# A minibinder for GDP-mannose pyrophosphatase

The target is GDP-mannose pyrophosphatase from Verrucomicrobiota.

Target sequence: MSEGGKDLQTSEGKQDACPTFPLVHEQPHPGWQTVKDERVFDNPHISVDRVEVTTPNRQEKPVPWMVVKRKAAVAIAPITAEGQLVMIHQERIPVAEECLEFPAGQIDCPVPEVTCDLVTETALRELAEETGYGLAPGGTLEPLGWFFPSQGFTDEHVYLFKAEPVCVVSHPSPDGSEHISPVRLVSAGELRRMIAANEITTALTLALYARMAAKGSI

Starting binder: SLAREYAKQLAELVKDIIKRFEEAKDEKERNRFYGIAKIYLQLYVKAYAKDSEKFQKLLERFKEAKKAPKKERLELLRELKRLLEERLSS

Here is the predicted structure of the unmutated complex.
């Protein structure tokens, strides 16, 4: 997080600019030090490091850990002018399920190279590619922060967005390796019912709902 | 017919993008709206304009001009709107 956002208030041609949002890799971590980092497995999809880290409460003996290293990601809650949520069905191989989810995708660069512009561009591109929806006239992409989907074993983080209003801008055009069913339009009330009934089971979709509900924007 | 329907829809979206680009208060907002137009052009080319030299050249100019002056980026946005509108008559 930035130190109160004072630089965003300067008048260097950026008055009333849409705020930048904090980037995970730019946050300070006082008392945390990686003292050893060894890559023990690597392929195009998964990298695993054995690390040794001193922490604020364990400064004397570094803590060993196995970390799955992942690119950052985006997840987007798209809302039409009529208040409908644009969702997709996604086949999830590791759990052998087809899940109803908000659109999401990886940011295609190493984490230290991630910028706010790249995150924003990725969110809009993934939204359009997976659903065929994009920002309607007057539409905005609102940053909702980030979350850690599984912080016990991976350093993956996901930036969350609300896109509202959205409209159809093309047909969906995912790459040939994904199976994505036609979009499903879901009311906020129906989504809330499905969450309560354990019909929504994946982390990024629950996190988007929770963040929007807490902000009073769903 | 889908190519024409989406060209019509995108022309209206690009009209809004041009307005918001011109009214933007800083470079961050301008870059956002320029980037949105580039994304929509990229998708339109992939789906409906693979064989169009005009659209292919325009997409390359959009990629090259990411850091160009405001005036040049605005001219590209206006050219995109014109090409989409030409598509409506063909």
């Amino acid at each position: 997080m930035s130190e109160g956002g004072k630089d965003l208030q300067t008048s260097e041609g950026k008055q009333d600019a849409c705020p930048t949002f904090p980037l995970v890799h730019e946050q300070p971590h006082p008392g945390w030090q990686t003292v050893k980092d060894e890559r023990v497995f690597d392929n195009p999809h998964i990298s695993v490091d054995r690390v040794e880290v001193t922490t604020p409460n364990r400064q004397e003996k570094p803590v060993p850990w196995m970390v799955v290293k992942r690119k950052a990601a985006v997840a987007i809650a798209p809302i039409t002018a009529e208040g409908q949520l644009v969702m997709i069905h996604q086949e999830r191989i590791p759990v052998a399920e087809e899940c109803l989810e908000f659109p999401a995708g990886q940011i295609d660069c190493p984490v230290p190279e991630v910028t706010c512009d790249l995150v924003t561009e990725t969110a809009l591109r993934e939204l359009a590619e997976e659903t065929g929806y994009g920002l309607a006239p007057g539409g905005t992409l609102e940053p909702l922060g980030w979350f850690f989907p599984s912080q016990g074993f991976t350093d993956e983080h996901v930036y969350l967005f609300k896109a509202e209003p959205v409209c159809v801008v093309s047909h969906p055009s995912p790459d040939g390796s994904e199976h994505i069913s036609p979009v499903r339009l879901v009311s906020a009330g129906e989504l809330r019912r499905m969450i309560a009934a354990n019909e929504i089971t994946t982390a990024l979709t629950l996190a988007l709902y929770a963040r929007m509900a807490a902000k009073g924007s769903i | 017919s889908l190519a024409r329907e989406y060209a019509k829809q995108l022309a209206e979206l690009v009209k809004d993008i041009i307005k918001r680009f011109e009214e933007a208060k800083d470079e961050k907002e301008r870059n956002r709206f320029y980037g949105i137009a580039k994304i929509y052009l990229q998708l339109y080319v992939k789906a409906y304009a693979k064989d169009s030299e005009k659209f292919q050249k325009l997409l390359e100019r959009f990629k090259e001009a990411k850091k160009a002056p405001k005036k040049e980026r605005l001219e590209l946005l206006r050219e995109l709107k014109r090409l989409l509108e030409e598509r409506l008559s063909s």

Every structure and effect on binding described here comes from computation, and none has been measured.

## The target's Gly138 loop and Leu124 helix

What does p.Asp16Leu, in the binder's first helix, do to the starting template? The calculation strongly disfavors it. Asp16 rests against the target's Pro137 and hydrogen-bonds to the backbone of Gly138, whereas the mutant cannot be placed reliably on the target. Leucine's side chain cannot hydrogen-bond, which may be why.

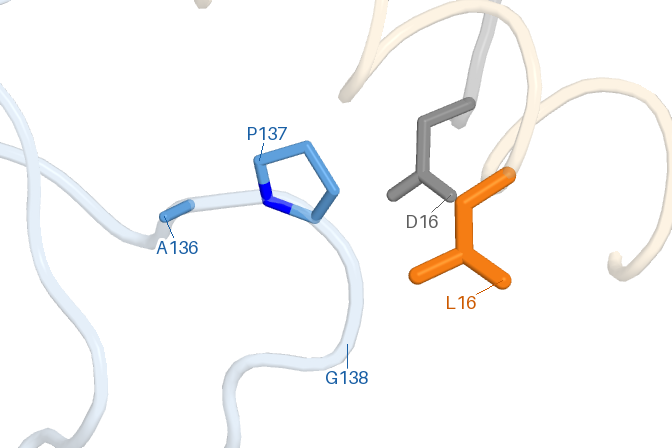
Binder p.Asp16Leu beside target Ala136, Pro137 and Gly138, with the old side chain gray, the new one orange and target residues blue. Only one of the repeated predictions is pictured each time, with dashes for its possible hydrogen bonds; the discussion ignores those that don't recur across predictions.

How does p.Lys28Ser + p.Ile36Trp, in the second helix, compare? The pair is favored and becomes the template. The binder shifts, and Ser28 only grazes the target's Thr20, where lysine packed. Ile36 reached just the target's Leu124, but tryptophan also covers Ala17, Cys18, Leu135 and Leu141. Its broad ring plausibly suits this hydrophobic patch, although this mutant alone cannot divide the credit.

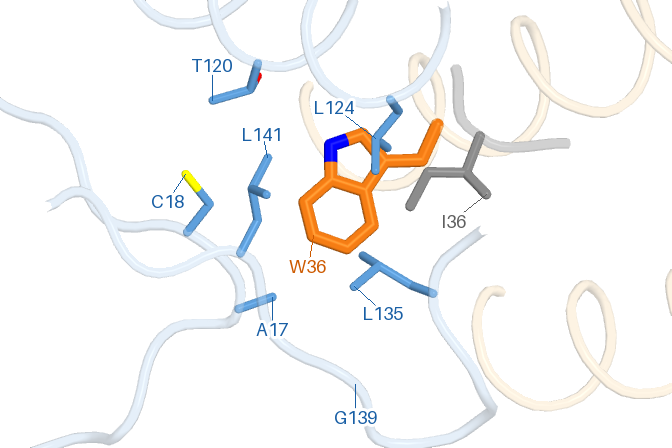
Binder p.Ile36Trp with target Ala17, Cys18, Leu124, Leu135 and Leu141.

What follows from p.Arg20Lys + p.Trp36Ile? This mutant is disfavored, so the template stays. In the first helix, Lys20 keeps arginine's hydrogen bond to the target's Gly139 backbone but loses the packing on Gly138. Ile36 retreats to the target's Leu124, while binder Tyr40 picks up target Gly134. Either mutation could be responsible.

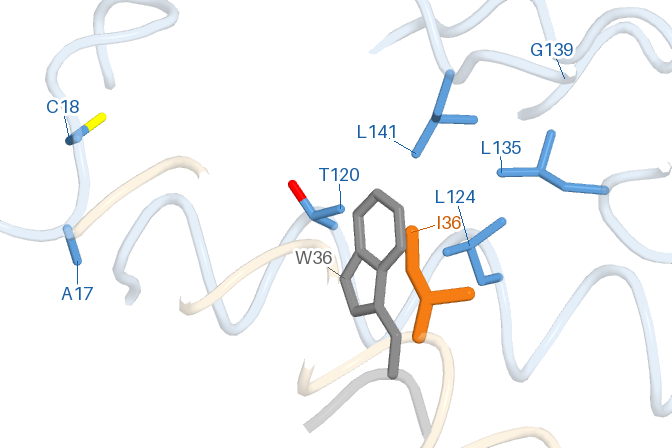
Binder p.Trp36Ile with target Ala17, Cys18, Leu124, Leu135 and Leu141.

And p.Leu43Asn, farther along the second helix? It is heavily disfavored by the calculation. Leu43 lies against the target's Ala128, and with asparagine no dependable binding arrangement emerges. A polar amide is probably a poor partner for alanine's methyl group.

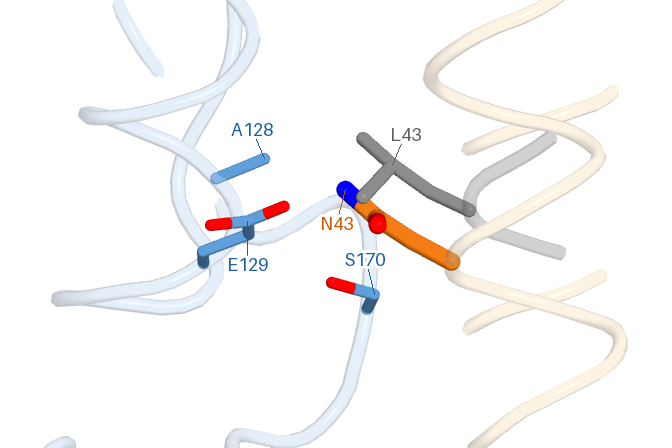
Binder p.Leu43Asn near target Ala128, Glu129 and Ser170.

## The faces of the binder's two helices

Does p.Leu10Met, in the first helix, make a difference? The calculation favors it, and it joins the template. Leucine hardly reaches the target's Val169, while methionine packs against it. The longer, more flexible side chain seems to close a gap while keeping the contact nonpolar.

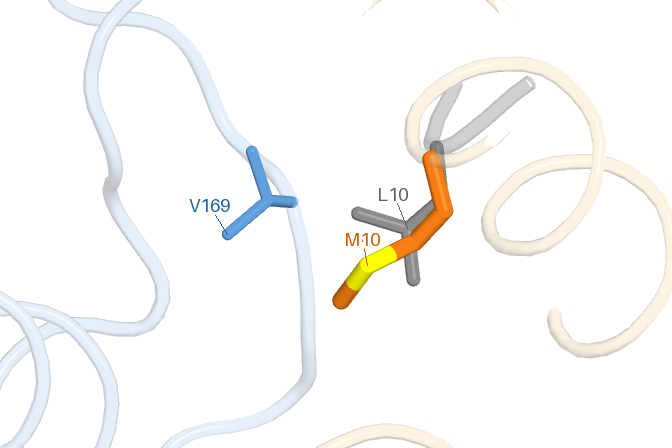
Binder p.Leu10Met beside target Val169.

What about p.Asp16Tyr + p.Arg20Lys, on neighboring turns of that helix? Together they are strongly disfavored. Tyr16 retains the packing on the target's Pro137 and the hydrogen bond to Gly138, and now packs on Gly138 too. Lys20, however, has no lasting contact where arginine held the target's Gly138 and Gly139. The cost could come from tyrosine's bulk, the loss of arginine, or both.

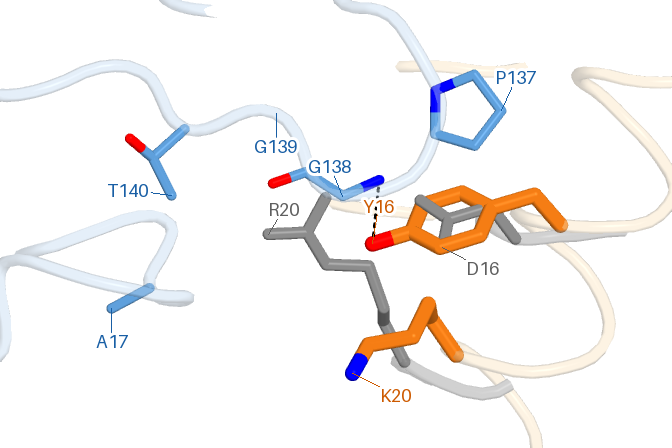
Binder p.Asp16Tyr + p.Arg20Lys near target Pro137, Gly138 and Gly139.

How is p.Leu43Phe received? The calculation disfavors it by a wide margin. Phenylalanine keeps leucine's contact with the target's Ala128 and extends to Glu129, but binder Leu13 loses its packing on target Val169. The rigid ring may disturb how the two helices sit. Taken with the asparagine mutant, this suggests that position 43 needs the right shape as well as hydrophobicity.

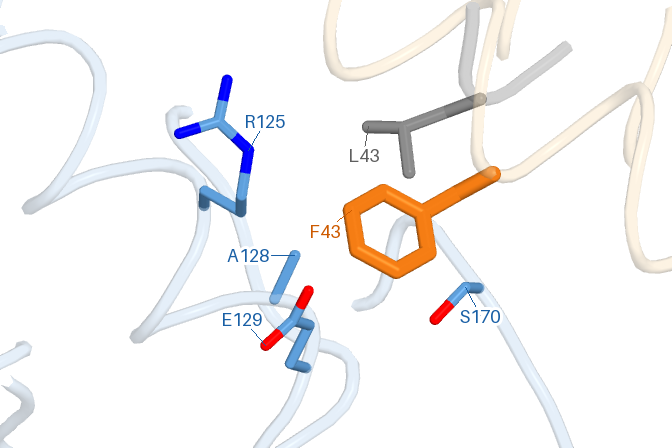
Binder p.Leu43Phe with target Arg125, Ala128, Glu129 and Ser170.

What happens with the opposite exchange, p.Phe33Leu, earlier in the second helix? This mutant is disfavored. Phe33 packs on the target's Ala17, whereas leucine makes no persistent contact, presumably because it lacks the ring's reach.

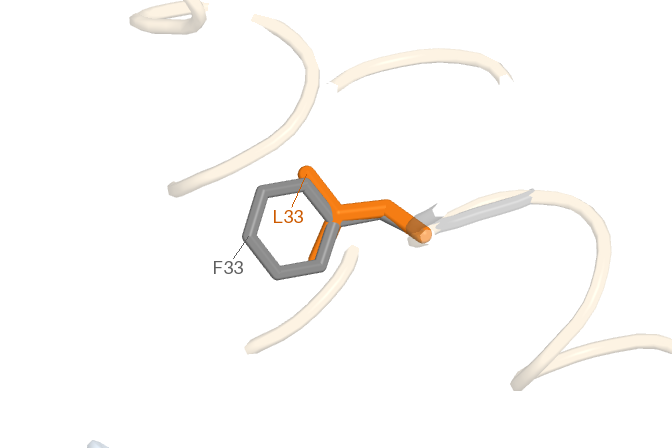
Binder p.Phe33Leu, with the old binder overlaid on the new pose and no target residue near enough to draw.

Can removing a single carbon, as in p.Ile39Val, register? It is favored by the calculation and carried forward. Like isoleucine, valine lies against Glu121, Leu124 and Arg125 of the target's helix. Binder Trp36 now packs on target Thr120 and binder Tyr40 on target Leu124, although the salt bridge from binder Lys38 to target Glu121 disappears. A smaller side chain may let its neighbors settle closer.

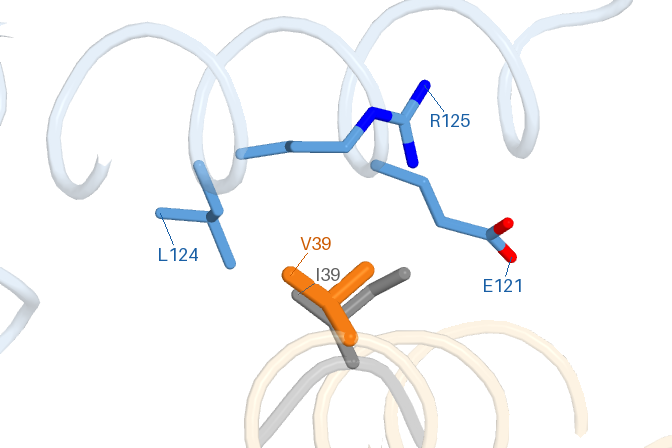
Binder p.Ile39Val against target Glu121, Leu124 and Arg125.

Where does p.Leu13Val, in the first helix, lead? The calculation favors it, making it the new template. Leucine packed on the target's Ala136 and Val169, while valine only brushes Leu135, Pro137, Cys167 and Val169. Any gain seems to arise elsewhere: binder Met10 regains packing on target Val169 and binder Leu43 reaches target Glu129, though binder Leu2 leaves target His171.

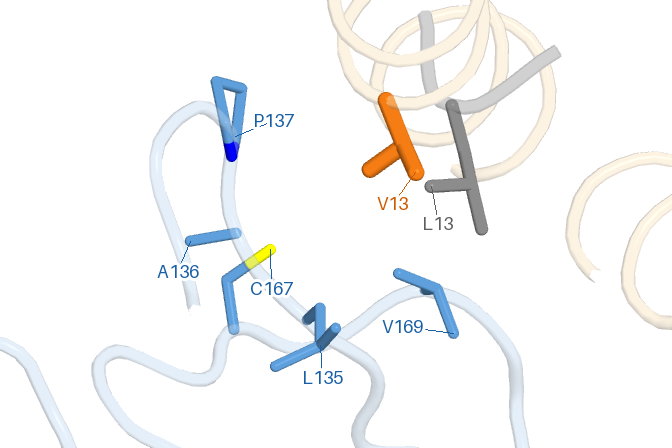
Binder p.Leu13Val among target Leu135, Ala136, Pro137, Cys167 and Val169.

## The target's Leu135 patch and Val169 loop

What does p.Trp36Ile do on its own? It is strongly disfavored. In this template, tryptophan hydrogen-bonds to the target's Thr120 and packs on Thr120, Leu124, Leu135 and Leu141, while isoleucine keeps only Leu124. Binder Arg20 also loses its hydrogen bond to target Gly138, and binder Leu43 parts from target Glu129. This isolates the value of Trp36, whose indole offers both a wide nonpolar face and a hydrogen-bond donor.

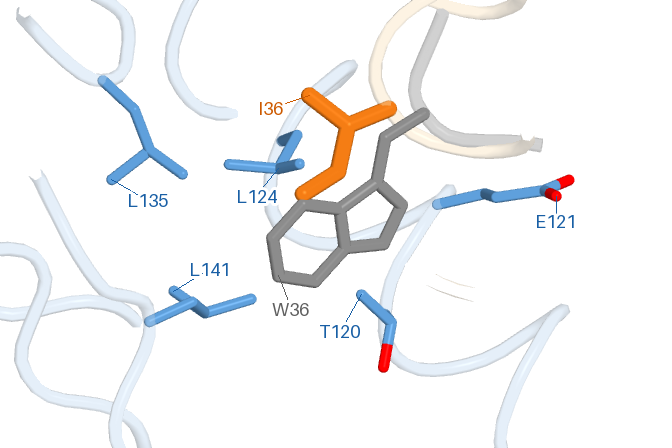
Binder p.Trp36Ile with target Thr120, Glu121, Leu124, Leu135 and Leu141.

Does p.Tyr6Asn, near the start of the first helix, matter? The calculation is about indifferent, and the template keeps tyrosine. Tyr6 stretches along the target from Val168 to His171, whereas asparagine covers just Val169 and Ser170. Binder Leu43 loses target Glu129, and binder Tyr48 its hydrogen bond to the target's His171 backbone. These contacts apparently contribute little here.

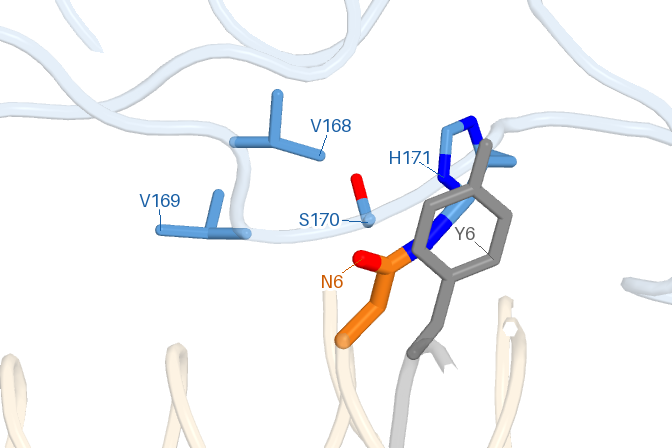
Binder p.Tyr6Asn along target Val168, Val169, Ser170 and His171.

What of p.Gln9Ile, one turn along? It is neither favored nor disfavored, so glutamine stays. Gln9 skims the target's Val168 and Val169, and isoleucine packs properly on Val169. The pairing is chemically sensible, but it brings no predicted gain in binding.

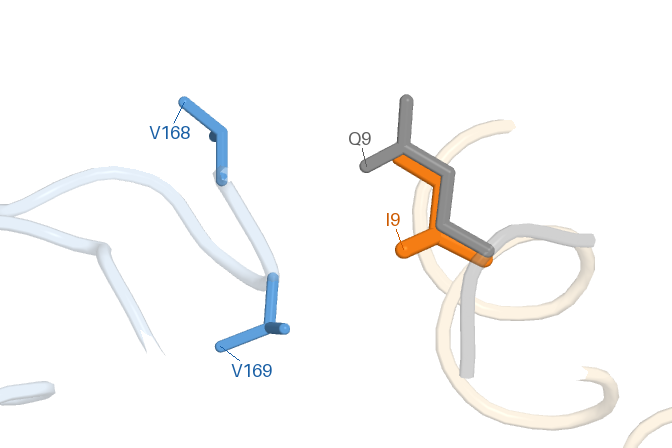
Binder p.Gln9Ile beside target Val168 and Val169.

## The second helix and the target's Pro137 loop

How does p.Arg32Gln fare? The calculation disfavors it. Arginine only lightly touches the target's Cys18, Pro19, Asp117 and Thr120, and glutamine is similarly loose against Thr20, Asp117 and Thr120. Yet binder Arg20 lets go of target Gly138, and binder Trp36 loses its hydrogen bond to target Thr120, even as the Lys38 salt bridge to target Glu121 returns. A positive charge near the target's Asp117 may help position the binder.

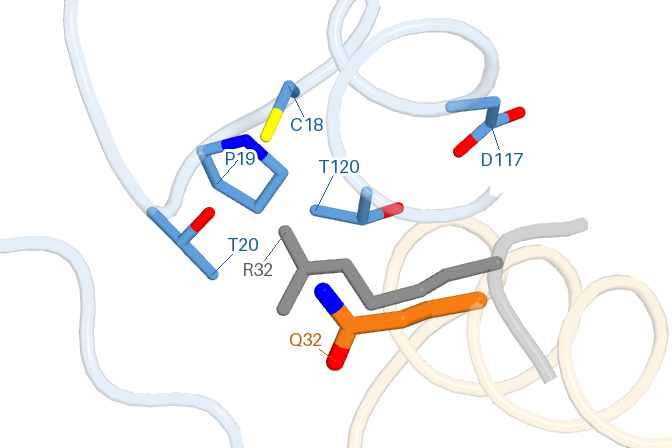
Binder p.Arg32Gln near target Cys18, Pro19, Thr20, Asp117 and Thr120.

What if p.Ser28Lys restores the original residue? The calculation shows no real preference, and serine is retained. Neither side chain holds a consistent contact with the target. This suggests that the earlier gain from p.Lys28Ser + p.Ile36Trp came mainly from tryptophan.

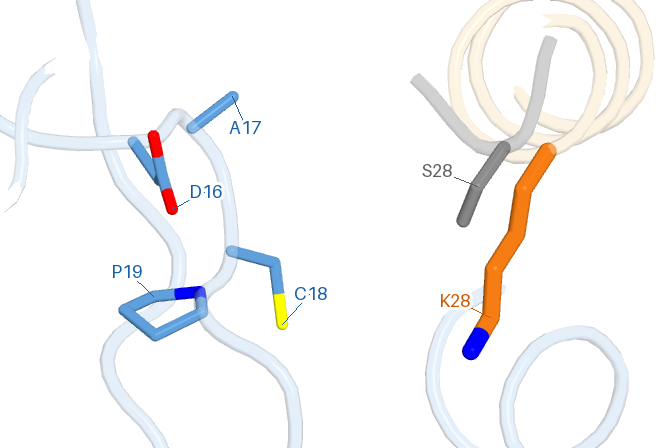
Binder p.Ser28Lys near the target's Asp16, Ala17, Cys18 and Pro19.

How does p.Leu43Asn behave in the present template? Again it is heavily disfavored. Leucine packs on the target's Ala128 and Glu129, while asparagine makes only glancing contact with these and with Leu124 and Arg125. Poor results in two different templates point to a real need for snug nonpolar packing here.

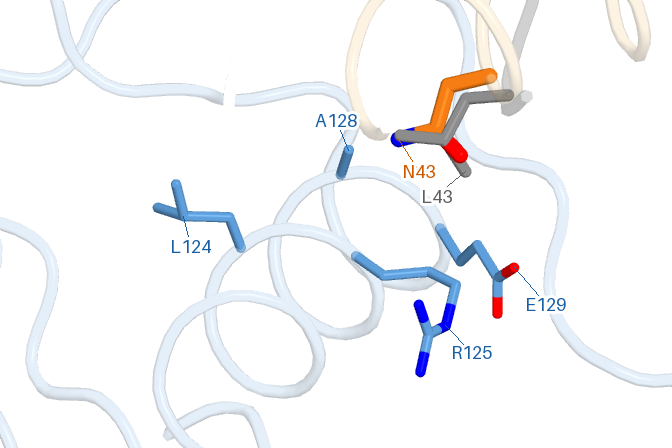
Binder p.Leu43Asn with target Leu124, Arg125, Ala128 and Glu129.

What comes of p.Asp16Glu, which keeps the charge and adds a methylene? The calculation strongly disfavors it. Glutamate packs on the target's Pro137 and Gly138 but loses aspartate's hydrogen bond to the Gly138 backbone. Binder Trp36 also slips off target Thr120, while binder Val13 gains target Pro137 and binder Lys38 bridges to target Glu121. Considering leucine and tyrosine as well, the site seems to want a side chain that is both short and able to hydrogen-bond.

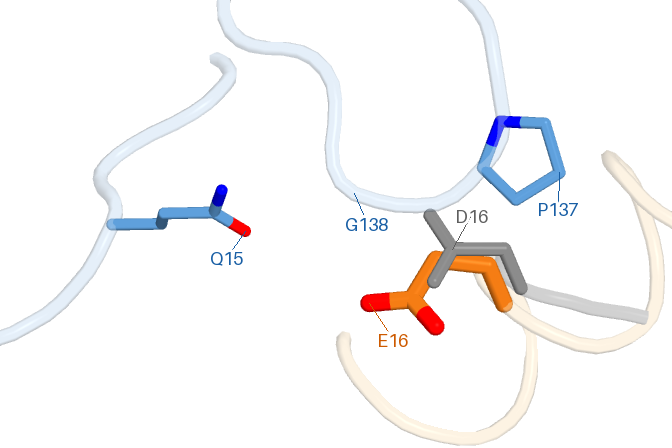
Binder p.Asp16Glu with target Gln15, Pro137 and Gly138.

What is the effect of p.Glu29Leu, early in the second helix? It is favored and enters the template. Neither residue has a stable contact with the target. Binder Arg32 now packs on target Thr120, binder Tyr48 moves its hydrogen bond from the target's His171 backbone to that of Val169, and binder Leu43 loses target Glu129. These changes do not clearly explain the gain, which may be indirect.

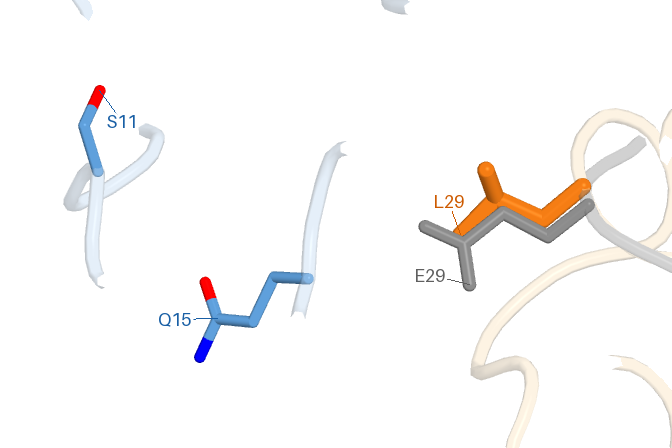
Binder p.Glu29Leu near target Ser11 and Gln15.

## What this target wants

The best design carries p.Leu10Met + p.Leu13Val + p.Lys28Ser + p.Glu29Leu + p.Ile36Trp + p.Ile39Val. The calculation strongly favors it over the starting binder, and its interface is predicted with confidence.

Final binder: SLAREYAKQMAEVVKDIIKRFEEAKDESLRNRFYGWAKVYLQLYVKAYAKDSEKFQKLLERFKEAKKAPKKERLELLRELKRLLEERLSS

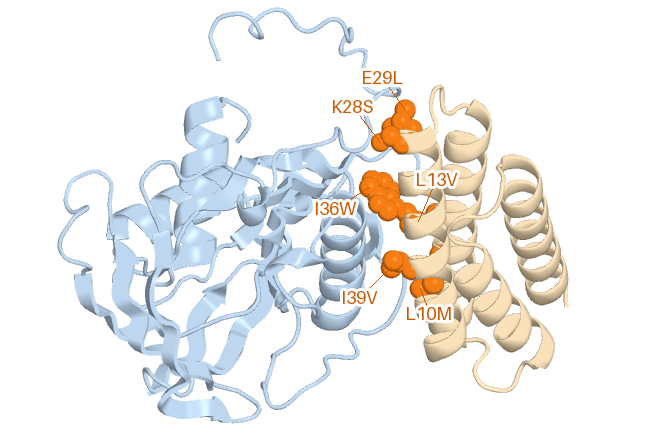
The whole final complex, with the target pale blue, the binder pale orange and side chains that differ from the start as orange spheres.

The predictions rest most clearly on three binder residues. Trp36 spreads a large ring over the target's Leu124, Leu135 and Leu141 and hydrogen-bonds to Thr120. Asp16 offers a short polar side chain to the target's Gly138 backbone, and Leu43 gives a medium-sized aliphatic fit against the target's Ala128.

Around these, the predictions favor Phe33 reaching the target's Ala17, Met10 reaching its Val169, and Arg32, which forms a salt bridge with its Asp117 in the final model. Arg20 hydrogen-bonds to the target's Gly138 and Gly139 and looks worth keeping, though it was never changed alone. Valine is preferred to the larger original residues at binder positions 13 and 39, and leucine to glutamate at 29, while positions 6, 9 and 28 tolerate the substitutions tried.

The predictions argue against shrinking Trp36 or Phe33, lengthening Asp16 or making it nonpolar, removing the charge of Arg32, and making Leu43 polar or aromatic. They also caution against adding bulk just to touch more of the target, since some side chains that do so belong to strongly disfavored mutants.